User: The surface this minibinder covers spans a strand, two loops and two helices of a GNAT-family acetyltransferase from Neisseriaceae.

Target sequence: MHTVTYHPEQQKFTARHNGSESGFLTYQIRGDNTWNIDHTVVHPEFRGQGLAKVLVDAAIAEAETKQIKLTATCSYADKILQRKK

Starting binder: MSEAERRALAARILDRAERRMKALGLSERLIDRLFGMLGELVSEPANSPRKRLAAGEAMDQLLARPDVARLSDAEYNRIFFGAYEEIVRRAAQ

Predicted structure:
């Protein structure tokens, strides 16, 4: 089972499986306080387990909690955001 | 190729695959799964344009199967990632 940890000081969500990092997502804060997802990475050993969506969903939940607009230049994340509409 | 160009390539590969999945009438749940598998490869910052194109080709091969809607999760992983690795290996010859 993957555990997702939010690191607000690094603007990063990290996924781990049995202590090993399995993937991460980063975002940047823009001048209008919008968060923009720029990277969604799943390490090769952990591919095919739906982890990329788990990471994007974690960022969505956090942005919703803070009432922050979320965009993405990461192509996968951008498509997931578009599907939520 | 710049980072912006690599992002644009990834977006085109994802858009084309999604259009094909919808044209095949796949459920939204299955589209999300296959899209995630493809996305893990085409959005990887370390992957070259050639590897991103190989990921698109591997998805094309998977979607060409008449039984694509009836595979197990393990079969989706084995078939897609296996094809991807083979295409990348052949291109390196």

How do they meet?

Expert: The binder's first helix and the start of its second lie against the target helix carrying S75, Y76, K79 and R83. The end of the second helix, the following loop and the fourth helix gather around target R47 and G48, while binder P45 rests on the strand at target H39 and V41. Every structure and binding effect described here is computed, not measured. Residues are the binder's unless marked as the target's.

User: What is the impact of E44D on binding strength?

Expert: Predicted strength increases greatly, making this mutant the incumbent. The loop residue keeps its salt bridge to target R47, while E40 gains packing and a backbone hydrogen bond at target A52. The shorter acid may let the neighboring helix settle more snugly.

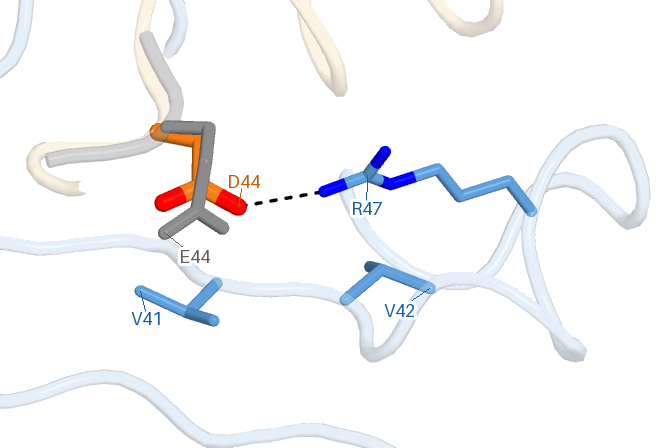
E44D near target V41, V42 and R47, with the old side chain gray, the new one orange and target residues blue. In every panel, a dashed line is a polar contact in that particular model; only those that persist from model to model count as bonds in the text.

User: How does D44T look for binding?

Expert: Poor; modelled binding deteriorates sharply. Neutral threonine loses the bridge to target R47 and only grazes target T40 and V42, while E40 lets go of target A52. E85 pairs with the arginine instead, apparently without compensating.

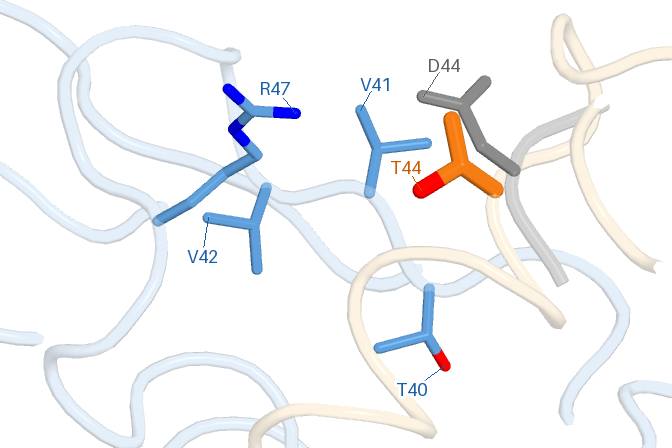
D44T beside target T40, V41, V42 and R47.

User: True or false: compared with the incumbent, F81S changes binding very little.

Expert: False; predicted binding weakens. The phenylalanine in the fourth helix lies against target R47 and G48, whereas serine makes no lasting contact. Covering that loop probably takes a larger side chain.

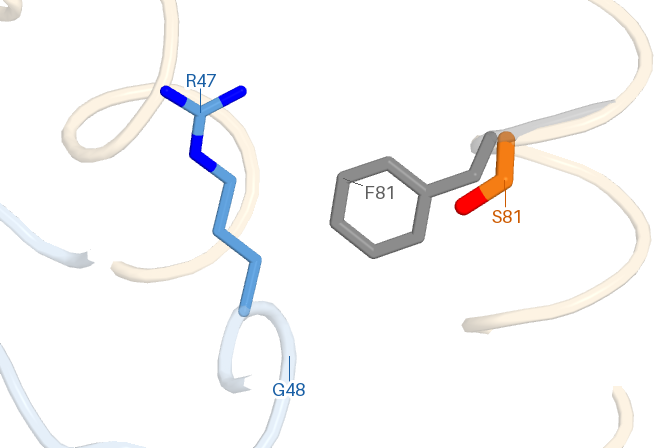
F81S with target R47 and G48.

User: Identify the effect of A11I.

Expert: Computed binding is essentially unaffected, so alanine stays. Where alanine brushes target S75, isoleucine packs against target S75 and K79. Nearby in the first helix, R7 adds hydrogen bonds and a salt bridge to target D78, yet the extra contacts bring no clear benefit.

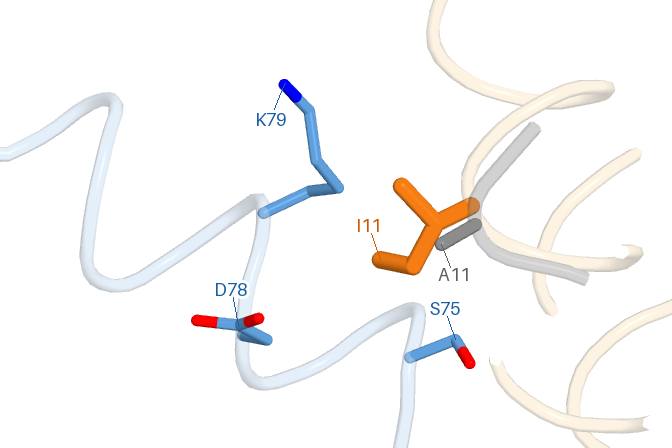
A11I near target S75, D78 and K79.

User: How does F35Y look?

Expert: Unfavorable; binding is predicted to decline. This ring in the second helix still meets target Y76 and K79 but loses target I80, and L14 comes off target K79. The added hydroxyl may be awkward in a largely nonpolar contact.

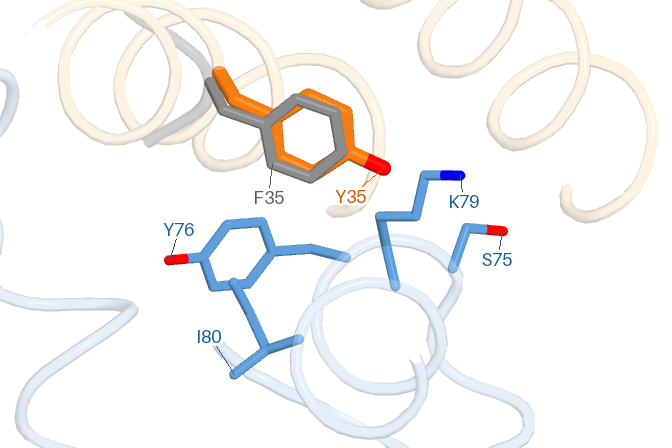
F35Y among target S75, Y76, K79 and I80.

User: True or false: L14D makes little difference.

Expert: False; modelled binding deteriorates badly. Packing on target S75 and K79 gives way to a hydrogen bond with that serine, while R7, R33 and E40 each lose a hydrogen bond. A charge in this nonpolar spot on the first helix seems to unsettle even distant contacts.

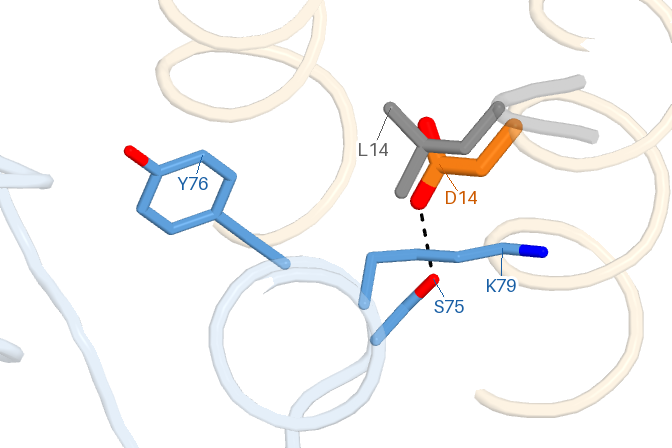
L14D beside target S75, Y76 and K79.

User: What does G39Q do to binding strength?

Expert: Predicted strength drops steeply. Glycine in the second helix just skims target Y76, and with glutamine no reliable bound arrangement emerges. There may be no room for a side chain here.

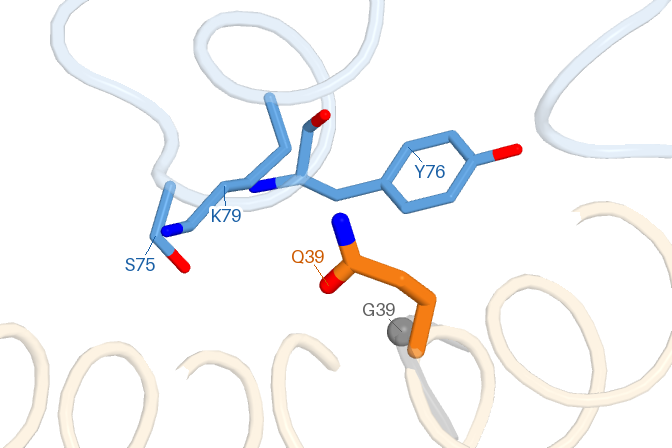
G39Q with target S75, Y76 and K79.

User: How does A11Q look for binding?

Expert: Unremarkable, with expected binding about unchanged. Glutamine reaches beyond target S75 to target D78, K79 and Q82, but touches them all only lightly. An added hydrogen bond from R7 to the backbone of target T73 makes no evident difference.

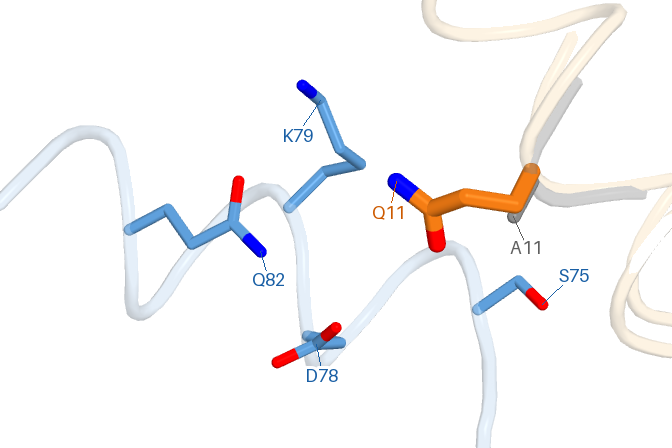
A11Q near target S75, D78, K79 and Q82.

User: True or false: R33K+P45Y+G82S changes binding very little.

Expert: True, as modelled, and the incumbent stays. Lysine preserves the hydrogen bond to the backbone of target G48, tyrosine covers target H39 and V41 as proline does, and position 82 still has no stable contact. F35 and S43 gain packing, which may offset the lost bridge from E28 to target R83.

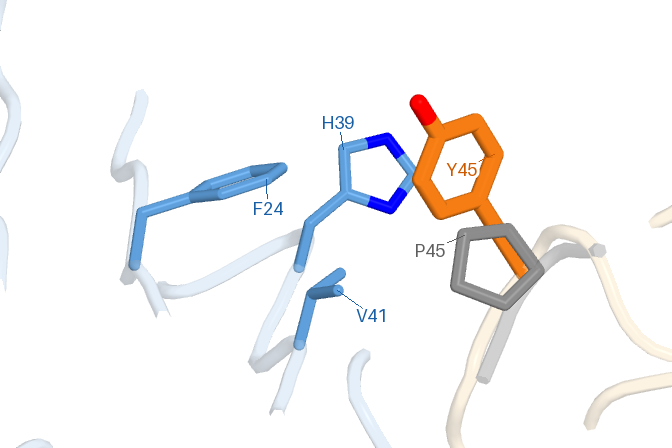
P45Y beside target F24, H39 and V41.

User: Identify the impact of L14Y.

Expert: Computed binding strength decreases. Tyrosine adds target Y76 to leucine's partners, but the R7 backbone loses its hydrogen bond to target S75, and E40 parts from target A52. The bulkier ring may nudge the binder out of position.

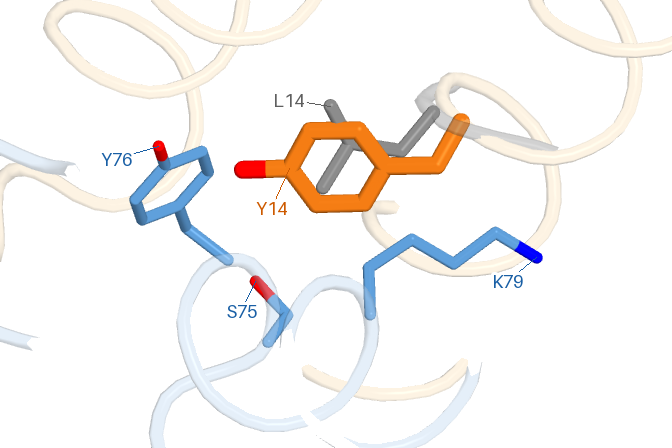
L14Y with target S75, Y76 and K79.

User: What is the outlook for G36L?

Expert: Poor; predicted binding is far weaker, and the mutant cannot be placed confidently. Like G39 a helical turn away, G36 lightly touches target Y76, suggesting that this face needs clearance for the target's ring.

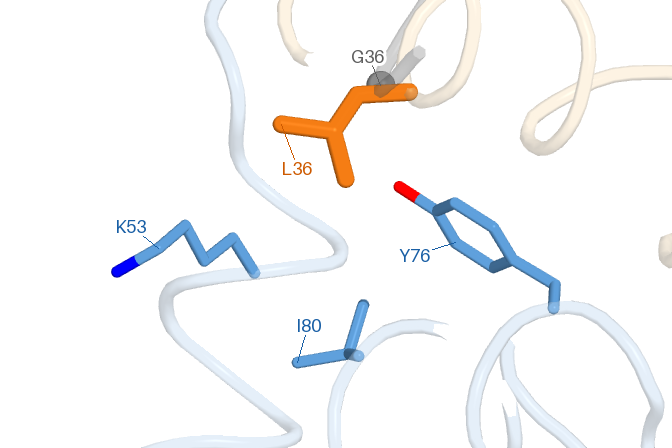
G36L near target K53, Y76 and I80.

User: True or false: L14S+D44W+P45I leaves binding much as it is.

Expert: False; expected binding falls greatly, with no dependable model of the complex. The substitutions replace residues contacting the target's helix, R47 and strand. Losing the acid is a plausible contributor, given D44T, but the effects cannot be separated.

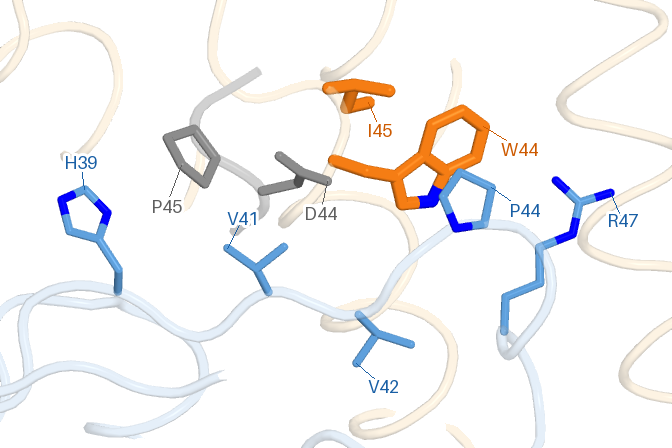
D44W+P45I with target H39, V41, V42, P44 and R47.

User: How does A10S+R33H+F35L affect binding strength?

Expert: Predicted strength increases, and this becomes the incumbent, retaining E44D. L35 keeps target K79 and trades target Y76 and I80 for target R83. E18 and I31 also pack against that arginine, and E18 gains packing on target K79 as L14 loses it. S10 grazes target S75 as alanine does, and H33 gives up the hydrogen bond to target G48. Closer packing around target R83 may explain the gain, though no single substitution can take the credit.

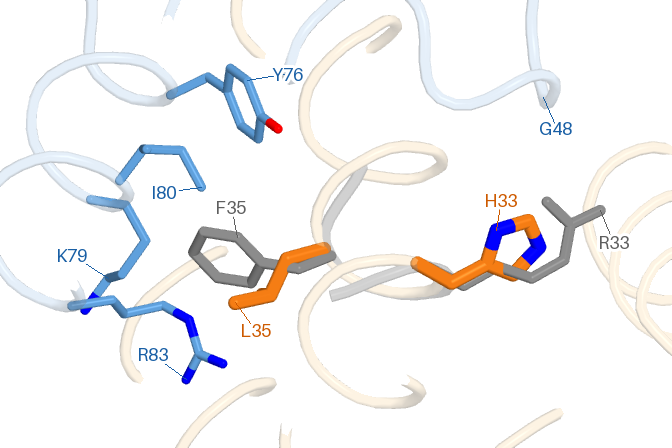
R33H+F35L with target G48, Y76, K79, I80 and R83.

User: How does H33S+G39M+E40T look?

Expert: Poor; computed binding worsens greatly, and the binder's placement is uncertain. In the incumbent, H33 only brushes target G48, but E40 hydrogen-bonds to the backbone of target G48, L51 and A52. Removing that glutamate and filling the space at G39 could both hurt.

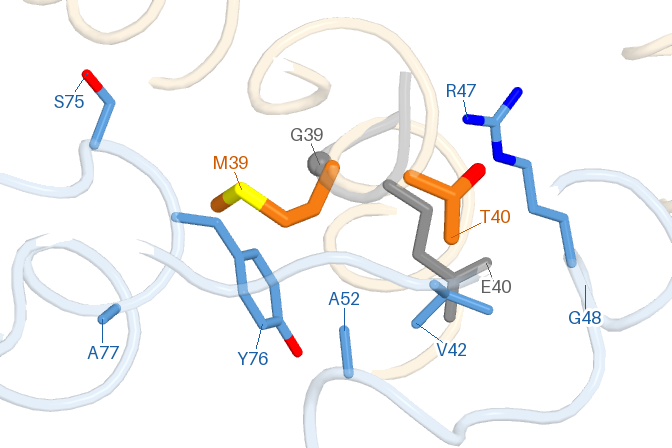
G39M+E40T laid onto the incumbent's pose, near target V42, R47, G48, A52 and Y76.

User: True or false: E40F alone has little effect.

Expert: False; predicted binding deteriorates. Phenylalanine packs against target V42, P44 and R47 but cannot make glutamate's hydrogen bonds. L41 and D44 also lose their hold on target R47, although E85 pairs with it. Nonpolar bulk seems a poor replacement for this polar anchor.

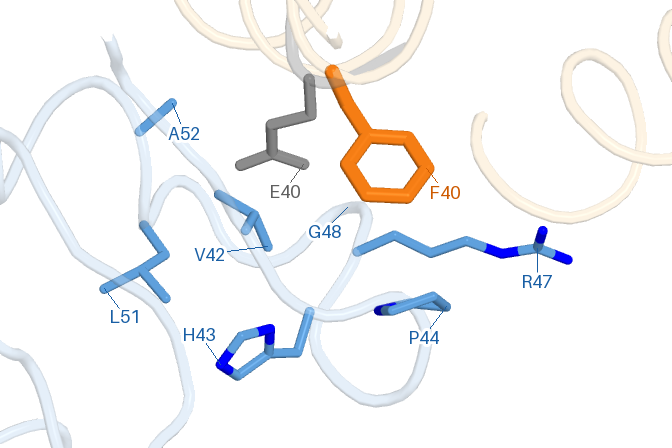
E40F among target V42, P44, R47, G48, L51 and A52.

User: Identify the impact of R7T+S43L+P45T.

Expert: Modelled strength decreases sharply. The threonines make only glancing contact where R7 rests on target T73 and P45 on the strand. Leucine packs against target T40, C74 and Y76 but forfeits serine's hydrogen bond to that tyrosine's backbone. Any of these losses could matter.

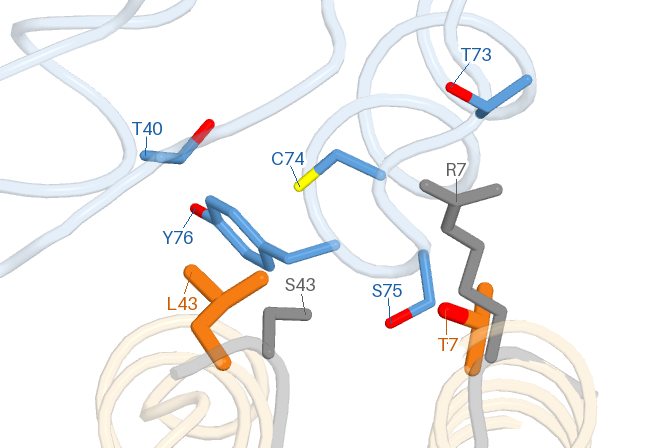
R7T+S43L near target T40, T73, C74, S75 and Y76.

User: How does A11G look for binding?

Expert: Unremarkable; predicted binding holds about level, and alanine remains. Both residues merely skim target S75, so the methyl group appears to contribute little.

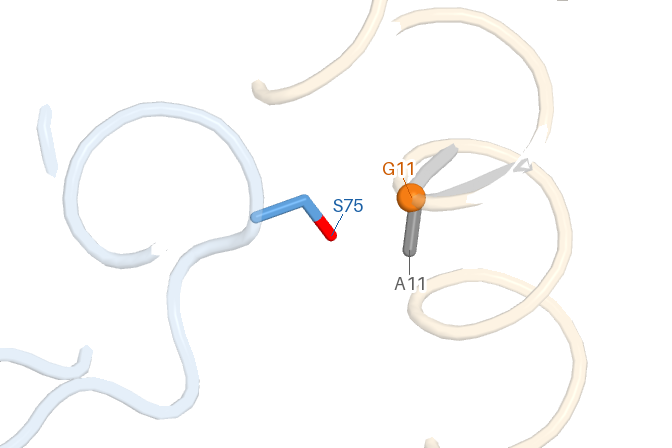
A11G beside target S75.

User: True or false: A11H+L14W+M37N hardly alters binding.

Expert: False; computed binding is much weaker. Histidine gains hydrogen bonds to target D78 and K79, and position 37 still just grazes target G48. Tryptophan keeps target Y76 but swaps target S75 for K79, while E18 loses that lysine and R7 loses its backbone hydrogen bond. Crowding at position 14 would fit L14Y, though it is not isolated here.

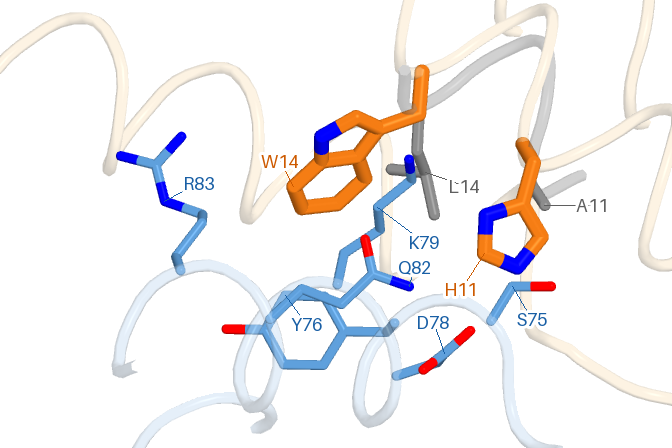
A11H+L14W with target S75, Y76, D78, K79, Q82 and R83.

User: What is the effect of A11S+I31R+H33R?

Expert: Expected binding strength barely moves, so the incumbent stands. S11 gains a hydrogen bond to target S75, and R33 restores one to the backbone of target G48. However, R31 replaces packing with a like charge near target R83, E28 loses its bridge there, and L35 leaves target K79. Gains and losses may cancel.

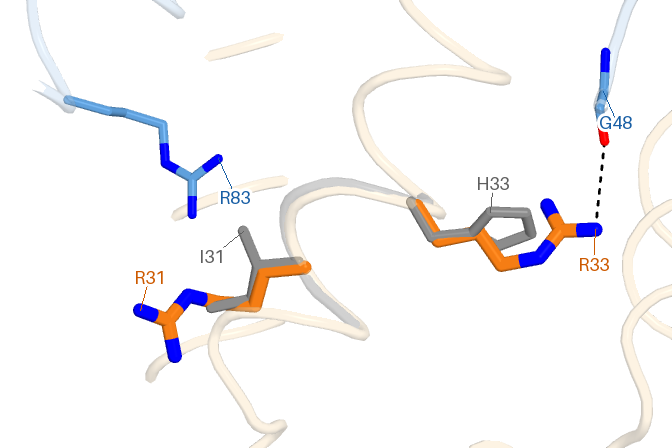
I31R+H33R with target G48 and R83.

User: Which design comes out best overall?

Expert: The one carrying A10S+R33H+F35L+E44D, which has a confidently modelled interface and is predicted to bind far better than the start.

Its sequence: MSEAERRALSARILDRAERRMKALGLSERLIDHLLGMLGELVSDPANSPRKRLAAGEAMDQLLARPDVARLSDAEYNRIFFGAYEEIVRRAAQ

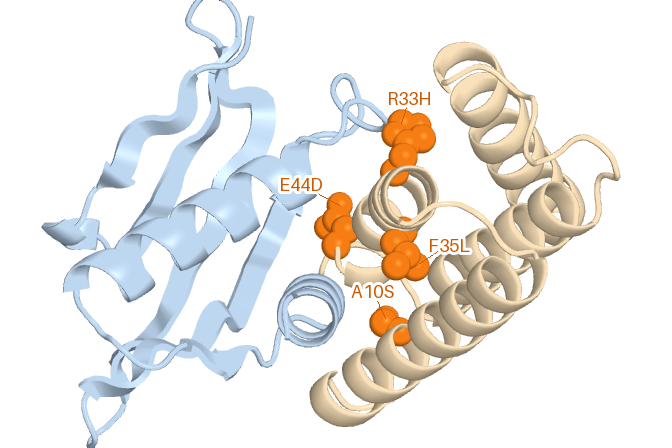
The whole final complex, with the target pale blue, the binder pale orange and side chains that differ from the start as orange spheres.

User: What does this target want from a binder?

Expert: Around target R47 and G48, the predictions favor a short acid at 44, glutamate at 40 to hydrogen-bond with the target backbone, and phenylalanine at 81 to cover the loop. Along the target helix from S75 to R83, they favor leucine at 14 and, together with its accompanying substitutions, leucine at 35. Acids at 15, 18, 28 and 32 complement target K79 and R83. R7, S43 and P45 appear worth keeping, although they change only in combinations and one of those tolerates tyrosine at 45.

Position 11 accepts varied side chains with little reward. The predictions argue against bulky replacements for G36 and G39, an acid or large ring at 14, tyrosine at 35, and trading the acids at 40 and 44 for uncharged side chains.